# A nanobody against a DUF6881 protein, side chain by side chain

The target is a DUF6881 domain-containing protein from Micrococcales, possibly one domain of the full protein. The site is a hydrophobic patch of strand and loop residues, bordered by an acidic loop and a short, partly acidic helix.

Target sequence: MISYLKVVWHHEFDDEPVFLFSEIEDGWEIRKVEKFRDGRSQYAGPEGSTGDTMLSETPMPSPAEIAEDPQFTLETIDTEDFDLEWRGAGGG

Starting nanobody (VHH): QVQLQESGGGLVQAGGSLRLSCAASGISLSSYDVAWYRQTPGKQRERIAIITIINMIAYVDSVKGRFTISRDDAKNTMYLQMNSLIPEDTAVYYCNLEKVTYTDEEDFWGRGTQVTVSS

Predicted complex (target, then binder):
């Protein structure tokens, strides 16, 4: 089962992403887009990555678990929303 | 009973490296933000590295590029690889597990390990 998430990551770091878009298959992140405060994007997927962006090396927590954490704001998105961000980051 | 045990601290020359370990028992790392903090005399304890529950990794500017946080879920252990050490890195280093929700807070700390970097 493939699902898509948008996470807003609330933090005080200067150079870490603030929006995270994930394509998740059976609990595993298989594509990711990171978007920064200045609007630039980076990606990671099966054919490569840009910058320091990396796919999760462990299963992603459930959407409910993410949503309970105040450092994150969670949105469920669809394939078209994810693909827009993926192409915008240069993933294809 | 939850226990976090740091090891790997000590005295090292400037430019050197150390690897800190933090073994957890009574709790699984996978459900928590895992972090390293340090504290110098007269200052507040500072979080220097974190891996979030969604596996995002971040560092404060003063250690970025020199320190690497990691974890090994099979050994229930987190690590801090510290390279290119400078005297300003001298501090007590603490491992931390934290989970905050809108209604609850869980926070576990190790006892700390001294790192001393001589010039």
């Amino acid at each position: 089962m493939i699902s898509y998430l948008k996470v807003v990551w609330h933090h005080e770091f200067d150079d870490e992403p603030v929006f995270l878009f994930s394509e998740i298959e059976d609990g595993w992140e298989i594509r990711k887009v990171e978007k920064f405060r200045d609007g630039r994007s980076q990606y990671a997927g099966p054919e490569g990555s840009t910058g320091d962006t990396m796919l999760s090396e462990t299963p992603m927590p459930s959407p409910a678990e993410i949503a309970e954490d105040p450092q994150f704001t969670l949105e469920t998105i669809d394939t078209e929303d994810f693909d827009l961000e993926w192409r915008g980051a240069g993933g294809g | 009973q939850v226990q976090l045990q740091e090891s790997g601290g000590g005295l090292v020359q400037a430019g050197g490296s150390l690897r800190l370990s933090c073994a957890a028992s009574g709790i699984s790392l996978s459900s928590y933000d895992v972090a390293w903090y340090r504290q110098t005399p007269g200052k507040q304890r500072e979080r220097i590295a974190i891996i979030t529950i969604i596996n995002m990794i971040a560092y404060v500017d003063s250690v970025k590029g020199r320190f690497t946080i990691s974890r090994d879920d099979a050994k229930n252990t987190m690590y801090l690889q510290m390279n290119s050490l400078i005297p300003e890195d001298t501090a007590v280093y603490y491992c931390n597990l934290e989970k905050v929700t809108y209604t609850d807070e869980e926070d576990f700390w190790g006892r700390g390990t001294q790192v001393t970097v001589s010039s």

All structures and binding changes here come from computer prediction, with nothing measured at the bench. Numbering runs sequentially along each chain and follows no antibody scheme. Each step makes one replacement in the nanobody and is compared with the parent sequence, meaning the best design so far.

## CDR3 and the target's aromatic patch

Step 1 changes valine 100 to threonine in CDR3, where the valine rests against target Pro70. Predicted binding stays about the same, so valine remains. Threonine has a similar shape and keeps the proline contact, which suggests that a hydroxyl matters little here.

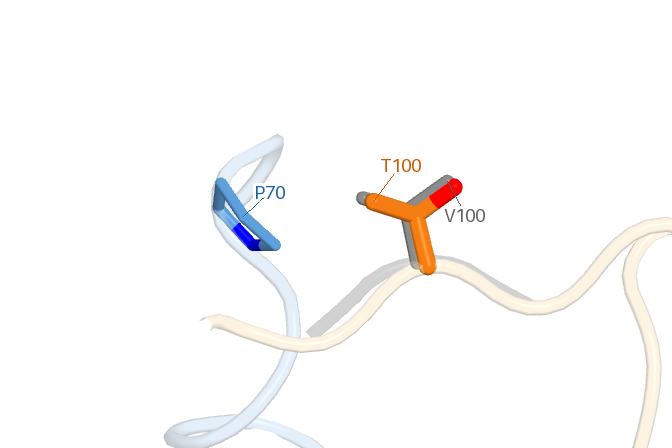
Valine 100 to threonine beside target Pro70, with the old side chain gray, the new one orange and target residues blue. Dashes in these pictures mark polar contacts in a single prediction; a bond that most other predictions lack is treated as absent in the text.

Step 2 takes threonine 52 to phenylalanine. This CDR2 threonine sits against target Trp9 and Phe72. The replacement is predicted to weaken binding greatly, and no reliable complex emerges. An aromatic partner may seem natural for those rings, but there is probably too little room for one.

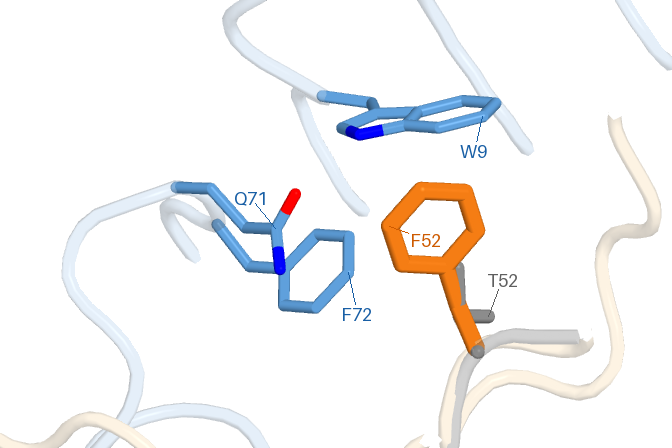
Threonine 52 to phenylalanine, with target Trp9, Gln71 and Phe72.

In step 3, lysine 99 to arginine alters a CDR3 residue that has no consistent target contact. It is predicted to strengthen binding and enters the parent sequence. Arg99 forms salt bridges with target Glu68 and Asp69, while binder Asp73 gains contact with target Thr58. The charge is unchanged, so the likely advantage is arginine's longer reach and broad guanidinium group, which can engage two carboxylates.

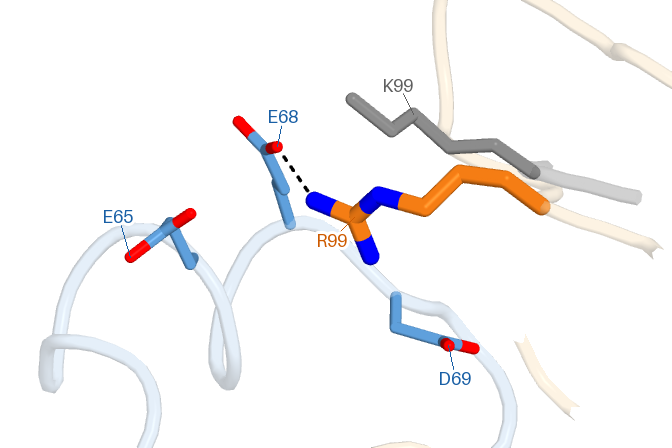
Lysine 99 to arginine, with target Glu65, Glu68 and Asp69.

Step 4, arginine 99 to glutamate, reverses the charge facing target Glu68 and Asp69. Predicted binding is far weaker, and the nanobody has no dependable placement. The likely cause is that repulsion replaces both salt bridges.

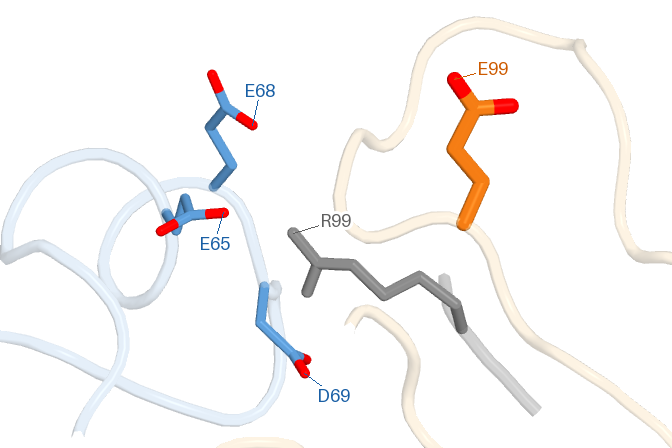
Arginine 99 to glutamate, with target Glu65, Glu68 and Asp69.

## CDR2 and the acidic borders

Step 5 is alanine 58 to serine, at a CDR2 methyl group nestled against target Trp9, Phe13 and Glu16. This is predicted to weaken binding sharply. Serine hydrogen-bonds to Glu16 but loses both aromatic contacts, and the salt bridge from binder Lys64 to Glu16 disappears. The spot may be too tight for even an added hydroxyl.

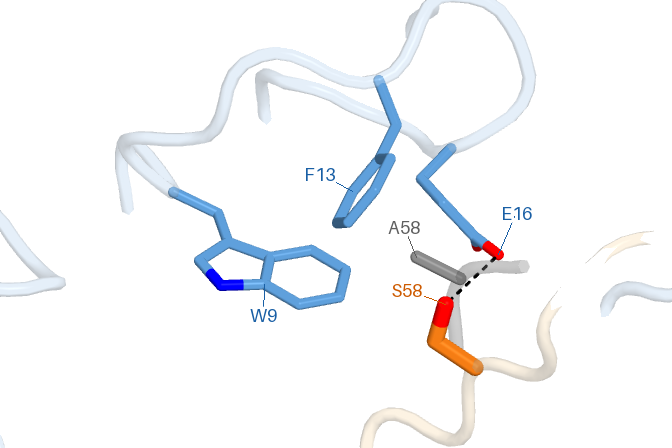
Alanine 58 to serine, with target Trp9, Phe13 and Glu16.

Asparagine 55 to glycine, in step 6, removes a CDR2 side chain that touches and hydrogen-bonds to target Ser56. Binding is predicted to weaken. Glycine makes no lasting contact, and binder Ile54 and Asp73 lose their contacts with target Met60 and Thr58, respectively. The asparagine probably helps seat this part of the loop.

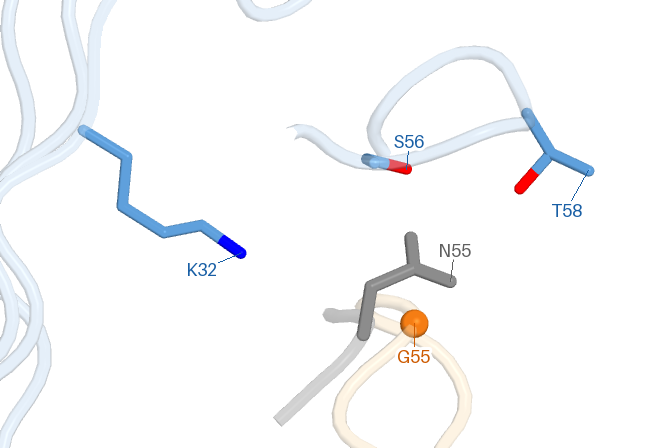
Asparagine 55 to glycine, with target Lys32, Ser56 and Thr58.

Step 7 tries arginine 99 to asparagine, placing a short, neutral amide at the position that pairs with target Glu68 and Asp69. A large loss of binding is predicted, with no trustworthy pose. Avoiding repulsion is apparently not enough, as asparagine offers neither arginine's charge nor its reach.

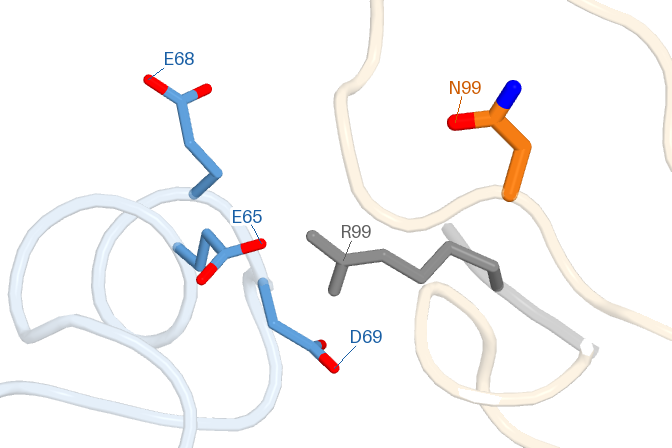
Arginine 99 to asparagine, with target Glu65, Glu68 and Asp69.

For step 8 the replacement is isoleucine 57 to arginine. The CDR2 isoleucine only grazes target Trp9, Glu16 and Pro17. Predicted binding strengthens, and Arg57 is carried forward. It lies against target Met54 without forming a salt bridge, so the gain may come from a longer side chain reaching new surface.

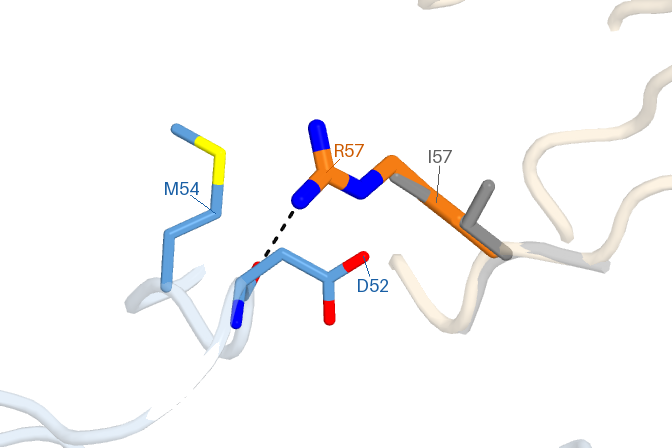
Isoleucine 57 to arginine, with target Asp52 and Met54.

## Contacts across the three CDRs

Step 9 changes threonine 101 to methionine, where CDR3 leans on target Glu68. The replacement is predicted to weaken binding. Methionine still touches Glu68, but neighboring binder Tyr102 loses its backbone-to-backbone hydrogen bond with that residue. Threonine, which branches close to the backbone, may hold the loop in a shape that suits this bond.

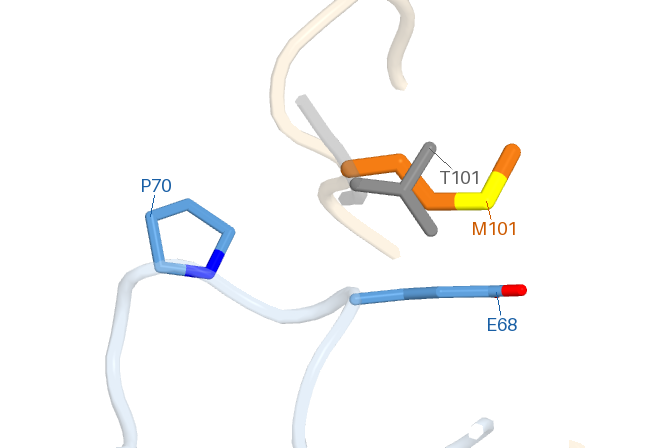
Threonine 101 to methionine, with target Glu68 and Pro70.

Step 10, threonine 52 to isoleucine, revisits the contact with target Trp9 and Phe72. Binding is predicted to be much weaker. Isoleucine keeps both contacts, yet binder Ile50, Ile53 and Ile54 lose target Phe13, Pro61 and Val7, respectively. Binder Asp61 also comes near the like-charged target Asp15. Together with the phenylalanine result, this suggests that extra bulk displaces CDR2, although the lost hydroxyl could matter too.

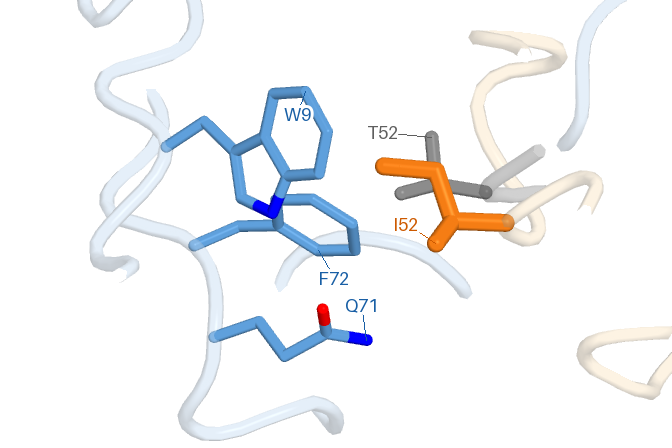
Threonine 52 to isoleucine, with target Trp9, Gln71 and Phe72.

In step 11, alanine 58 to methionine lengthens the side chain facing target Trp9, Phe13 and Glu16. Predicted binding falls steeply. Methionine touches all three, but binder Ile50, Thr52 and Ile53 come away from target Phe13, Phe72 and Pro61, respectively. Since both polar and hydrophobic enlargements fare badly, size is the likelier problem.

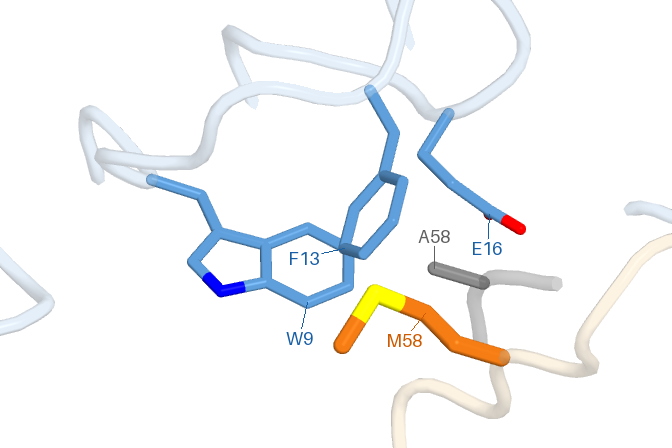
Alanine 58 to methionine, with target Trp9, Phe13 and Glu16.

Step 12 is arginine 99 to phenylalanine. In the current parent sequence, the arginine pairs with target Glu68 and Asp69 and also hydrogen-bonds to the backbone of target Glu65. The swap is predicted to weaken binding, though less than glutamate or asparagine did against an earlier parent sequence. The ring settles on target Pro70 and Gln71, while binder Ile53 and Ile54 lose some hydrophobic contacts. This packing seems to compensate only partly for the salt bridges.

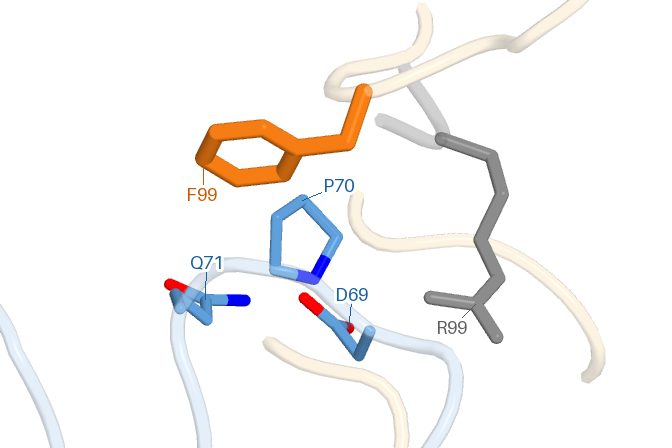
Arginine 99 to phenylalanine, with target Asp69, Pro70 and Gln71 and the old binder laid onto the new pose.

Step 13 takes aspartate 33 to lysine in CDR1. The aspartate hydrogen-bonds to target Gln71 and sits near the like-charged target Asp69. Reversing its charge is predicted to weaken binding severely. Lysine merely brushes Gln71 and makes no salt bridge, and CDR2 loses contacts with target Val7, Leu20 and Pro61. The hydrogen bond and shorter side chain probably outweigh any repulsion.

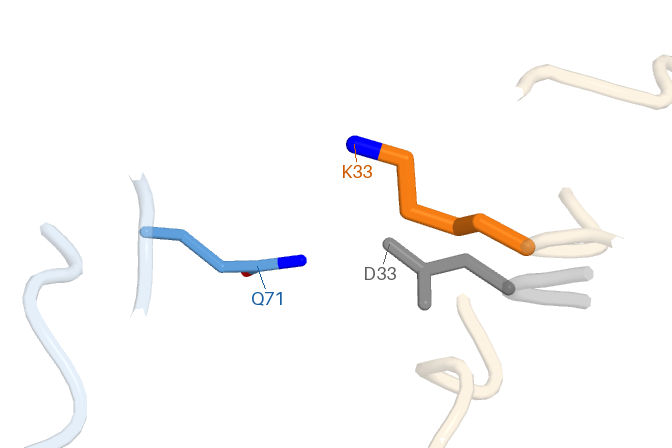
Aspartate 33 to lysine, with target Gln71.

## Around CDR3 and along CDR2

Valine 100 to leucine is step 14. By now the valine only skims target Glu68, Asp69 and Pro70. Predicted binding is essentially unchanged, and valine stays. Leucine touches the same residues just as lightly, consistent with a tolerant position at the edge of the interface.

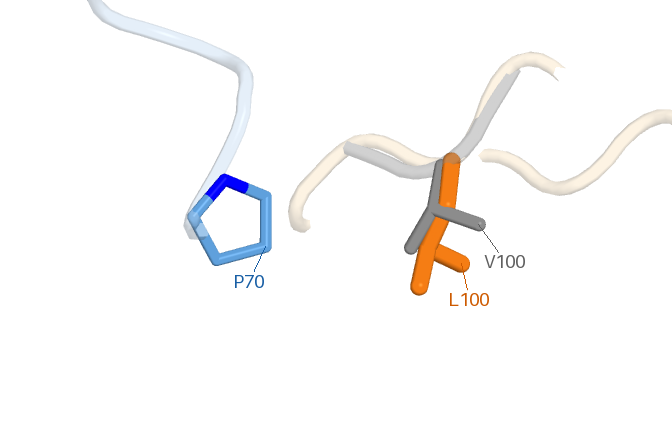
Valine 100 to leucine, with target Pro70.

Step 15, alanine 58 to glycine, removes the methyl group that meets target Trp9, Phe13 and Glu16. This is predicted to strengthen binding, and the parent sequence takes Gly58. Glycine hardly touches those residues, while binder Asp61 gains contact with target Asp14. Read alongside serine and methionine, the result suggests that even alanine crowds this spot, though glycine's backbone freedom may also help.

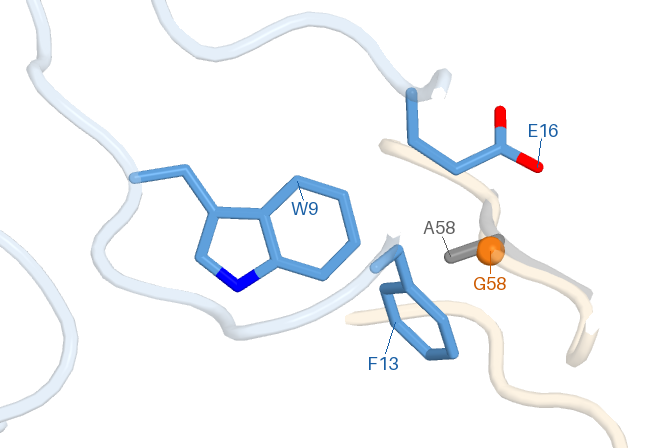
Alanine 58 to glycine, with target Trp9, Phe13 and Glu16.

Step 16 changes arginine 57 to tyrosine, at the contact with target Met54. Little change in binding is predicted, so arginine is kept. Tyrosine also rests on Met54 and hydrogen-bonds to target Glu57. Binder Lys64 gains a salt bridge with target Asp15, but several CDR2 packing contacts are lost. Reaching Met54 may matter more here than carrying a positive charge.

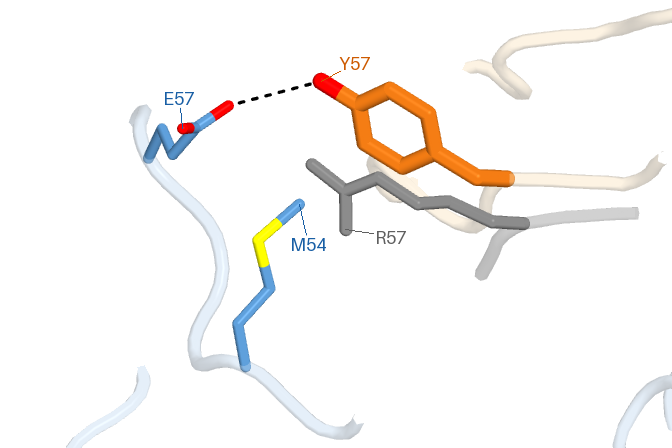
Arginine 57 to tyrosine, with target Met54 and Glu57.

In step 17, tyrosine 59 to isoleucine alters a CDR2 residue whose backbone hydrogen-bonds to target Glu16. Predicted binding holds about level, and tyrosine remains. The bond survives, and binder Lys64 again pairs with target Asp15. A contact made through the backbone plausibly leaves some freedom in the side chain.

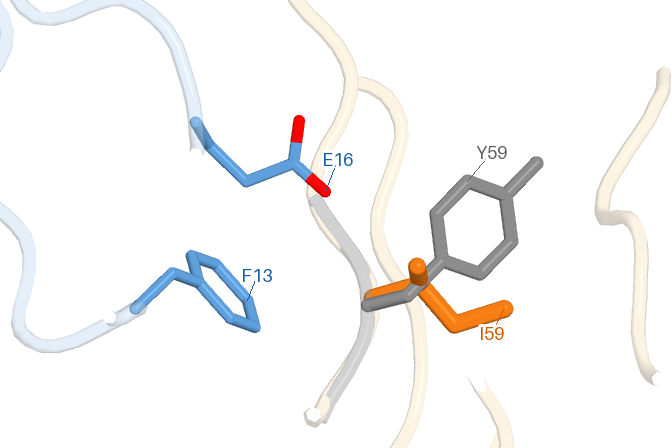
Tyrosine 59 to isoleucine, with target Phe13 and Glu16.

Step 18 is isoleucine 54 to arginine. This CDR2 isoleucine is surrounded by target Val7, Leu20, Met60, Pro61, Ile66 and Phe72. The replacement is predicted to weaken binding drastically, leaving no credible docked arrangement. Despite the target's many acidic residues, this pocket is hydrophobic and probably cannot accommodate a long, charged side chain.

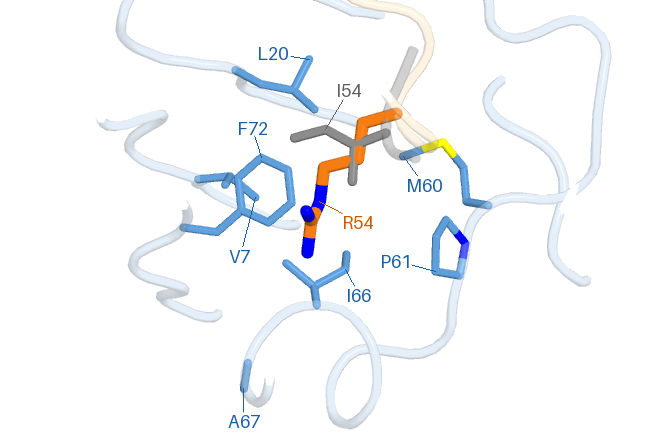
Isoleucine 54 to arginine, laid onto the earlier design's pose, with target Val7, Leu20, Met60, Pro61, Ile66, Ala67 and Phe72.

## The interface as a whole

The best design carries three replacements: lysine 99 to arginine, isoleucine 57 to arginine and alanine 58 to glycine. It is predicted to bind far more strongly than the starting nanobody, and its interface is modelled with confidence.

Final sequence: QVQLQESGGGLVQAGGSLRLSCAASGISLSSYDVAWYRQTPGKQRERIAIITIINMRGYVDSVKGRFTISRDDAKNTMYLQMNSLIPEDTAVYYCNLERVTYTDEEDFWGRGTQVTVSS

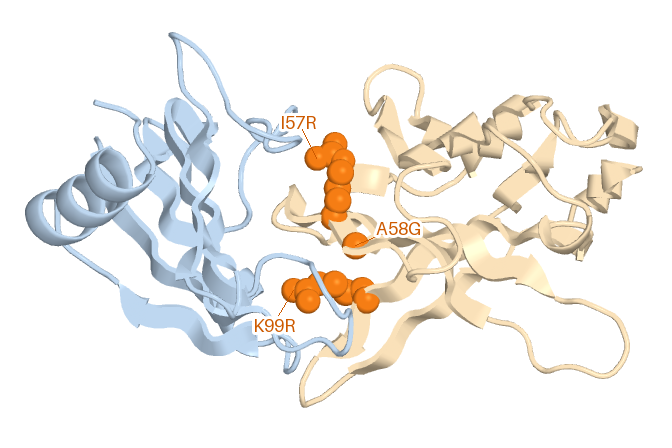
The final complex, with the target pale blue, the binder pale orange and side chains that differ from the start shown as orange spheres.

The predictions favor a closely fitting CDR2 on the target's hydrophobic patch. Binder Ile54 fills the pocket and Thr52 fits against target Trp9 and Phe72, with binder Ile50, Ile53 and Met56 adding packing whose importance is untested. Binder position 58 does best as glycine, position 57 suits arginine or tyrosine reaching target Met54, and Asn55 is preferred to glycine beside target Ser56.

At the acidic border, the predictions favor binder Arg99 for target Glu68 and Asp69, Thr101 beside the backbone bond to target Glu68, and Asp33 for target Gln71. Binder positions 59 and 100 tolerate the replacements tried. The changes to avoid are added bulk at binder positions 52 and 58, an acidic or neutral residue at 99, and a positive charge at 33 or in the hydrophobic pocket at 54.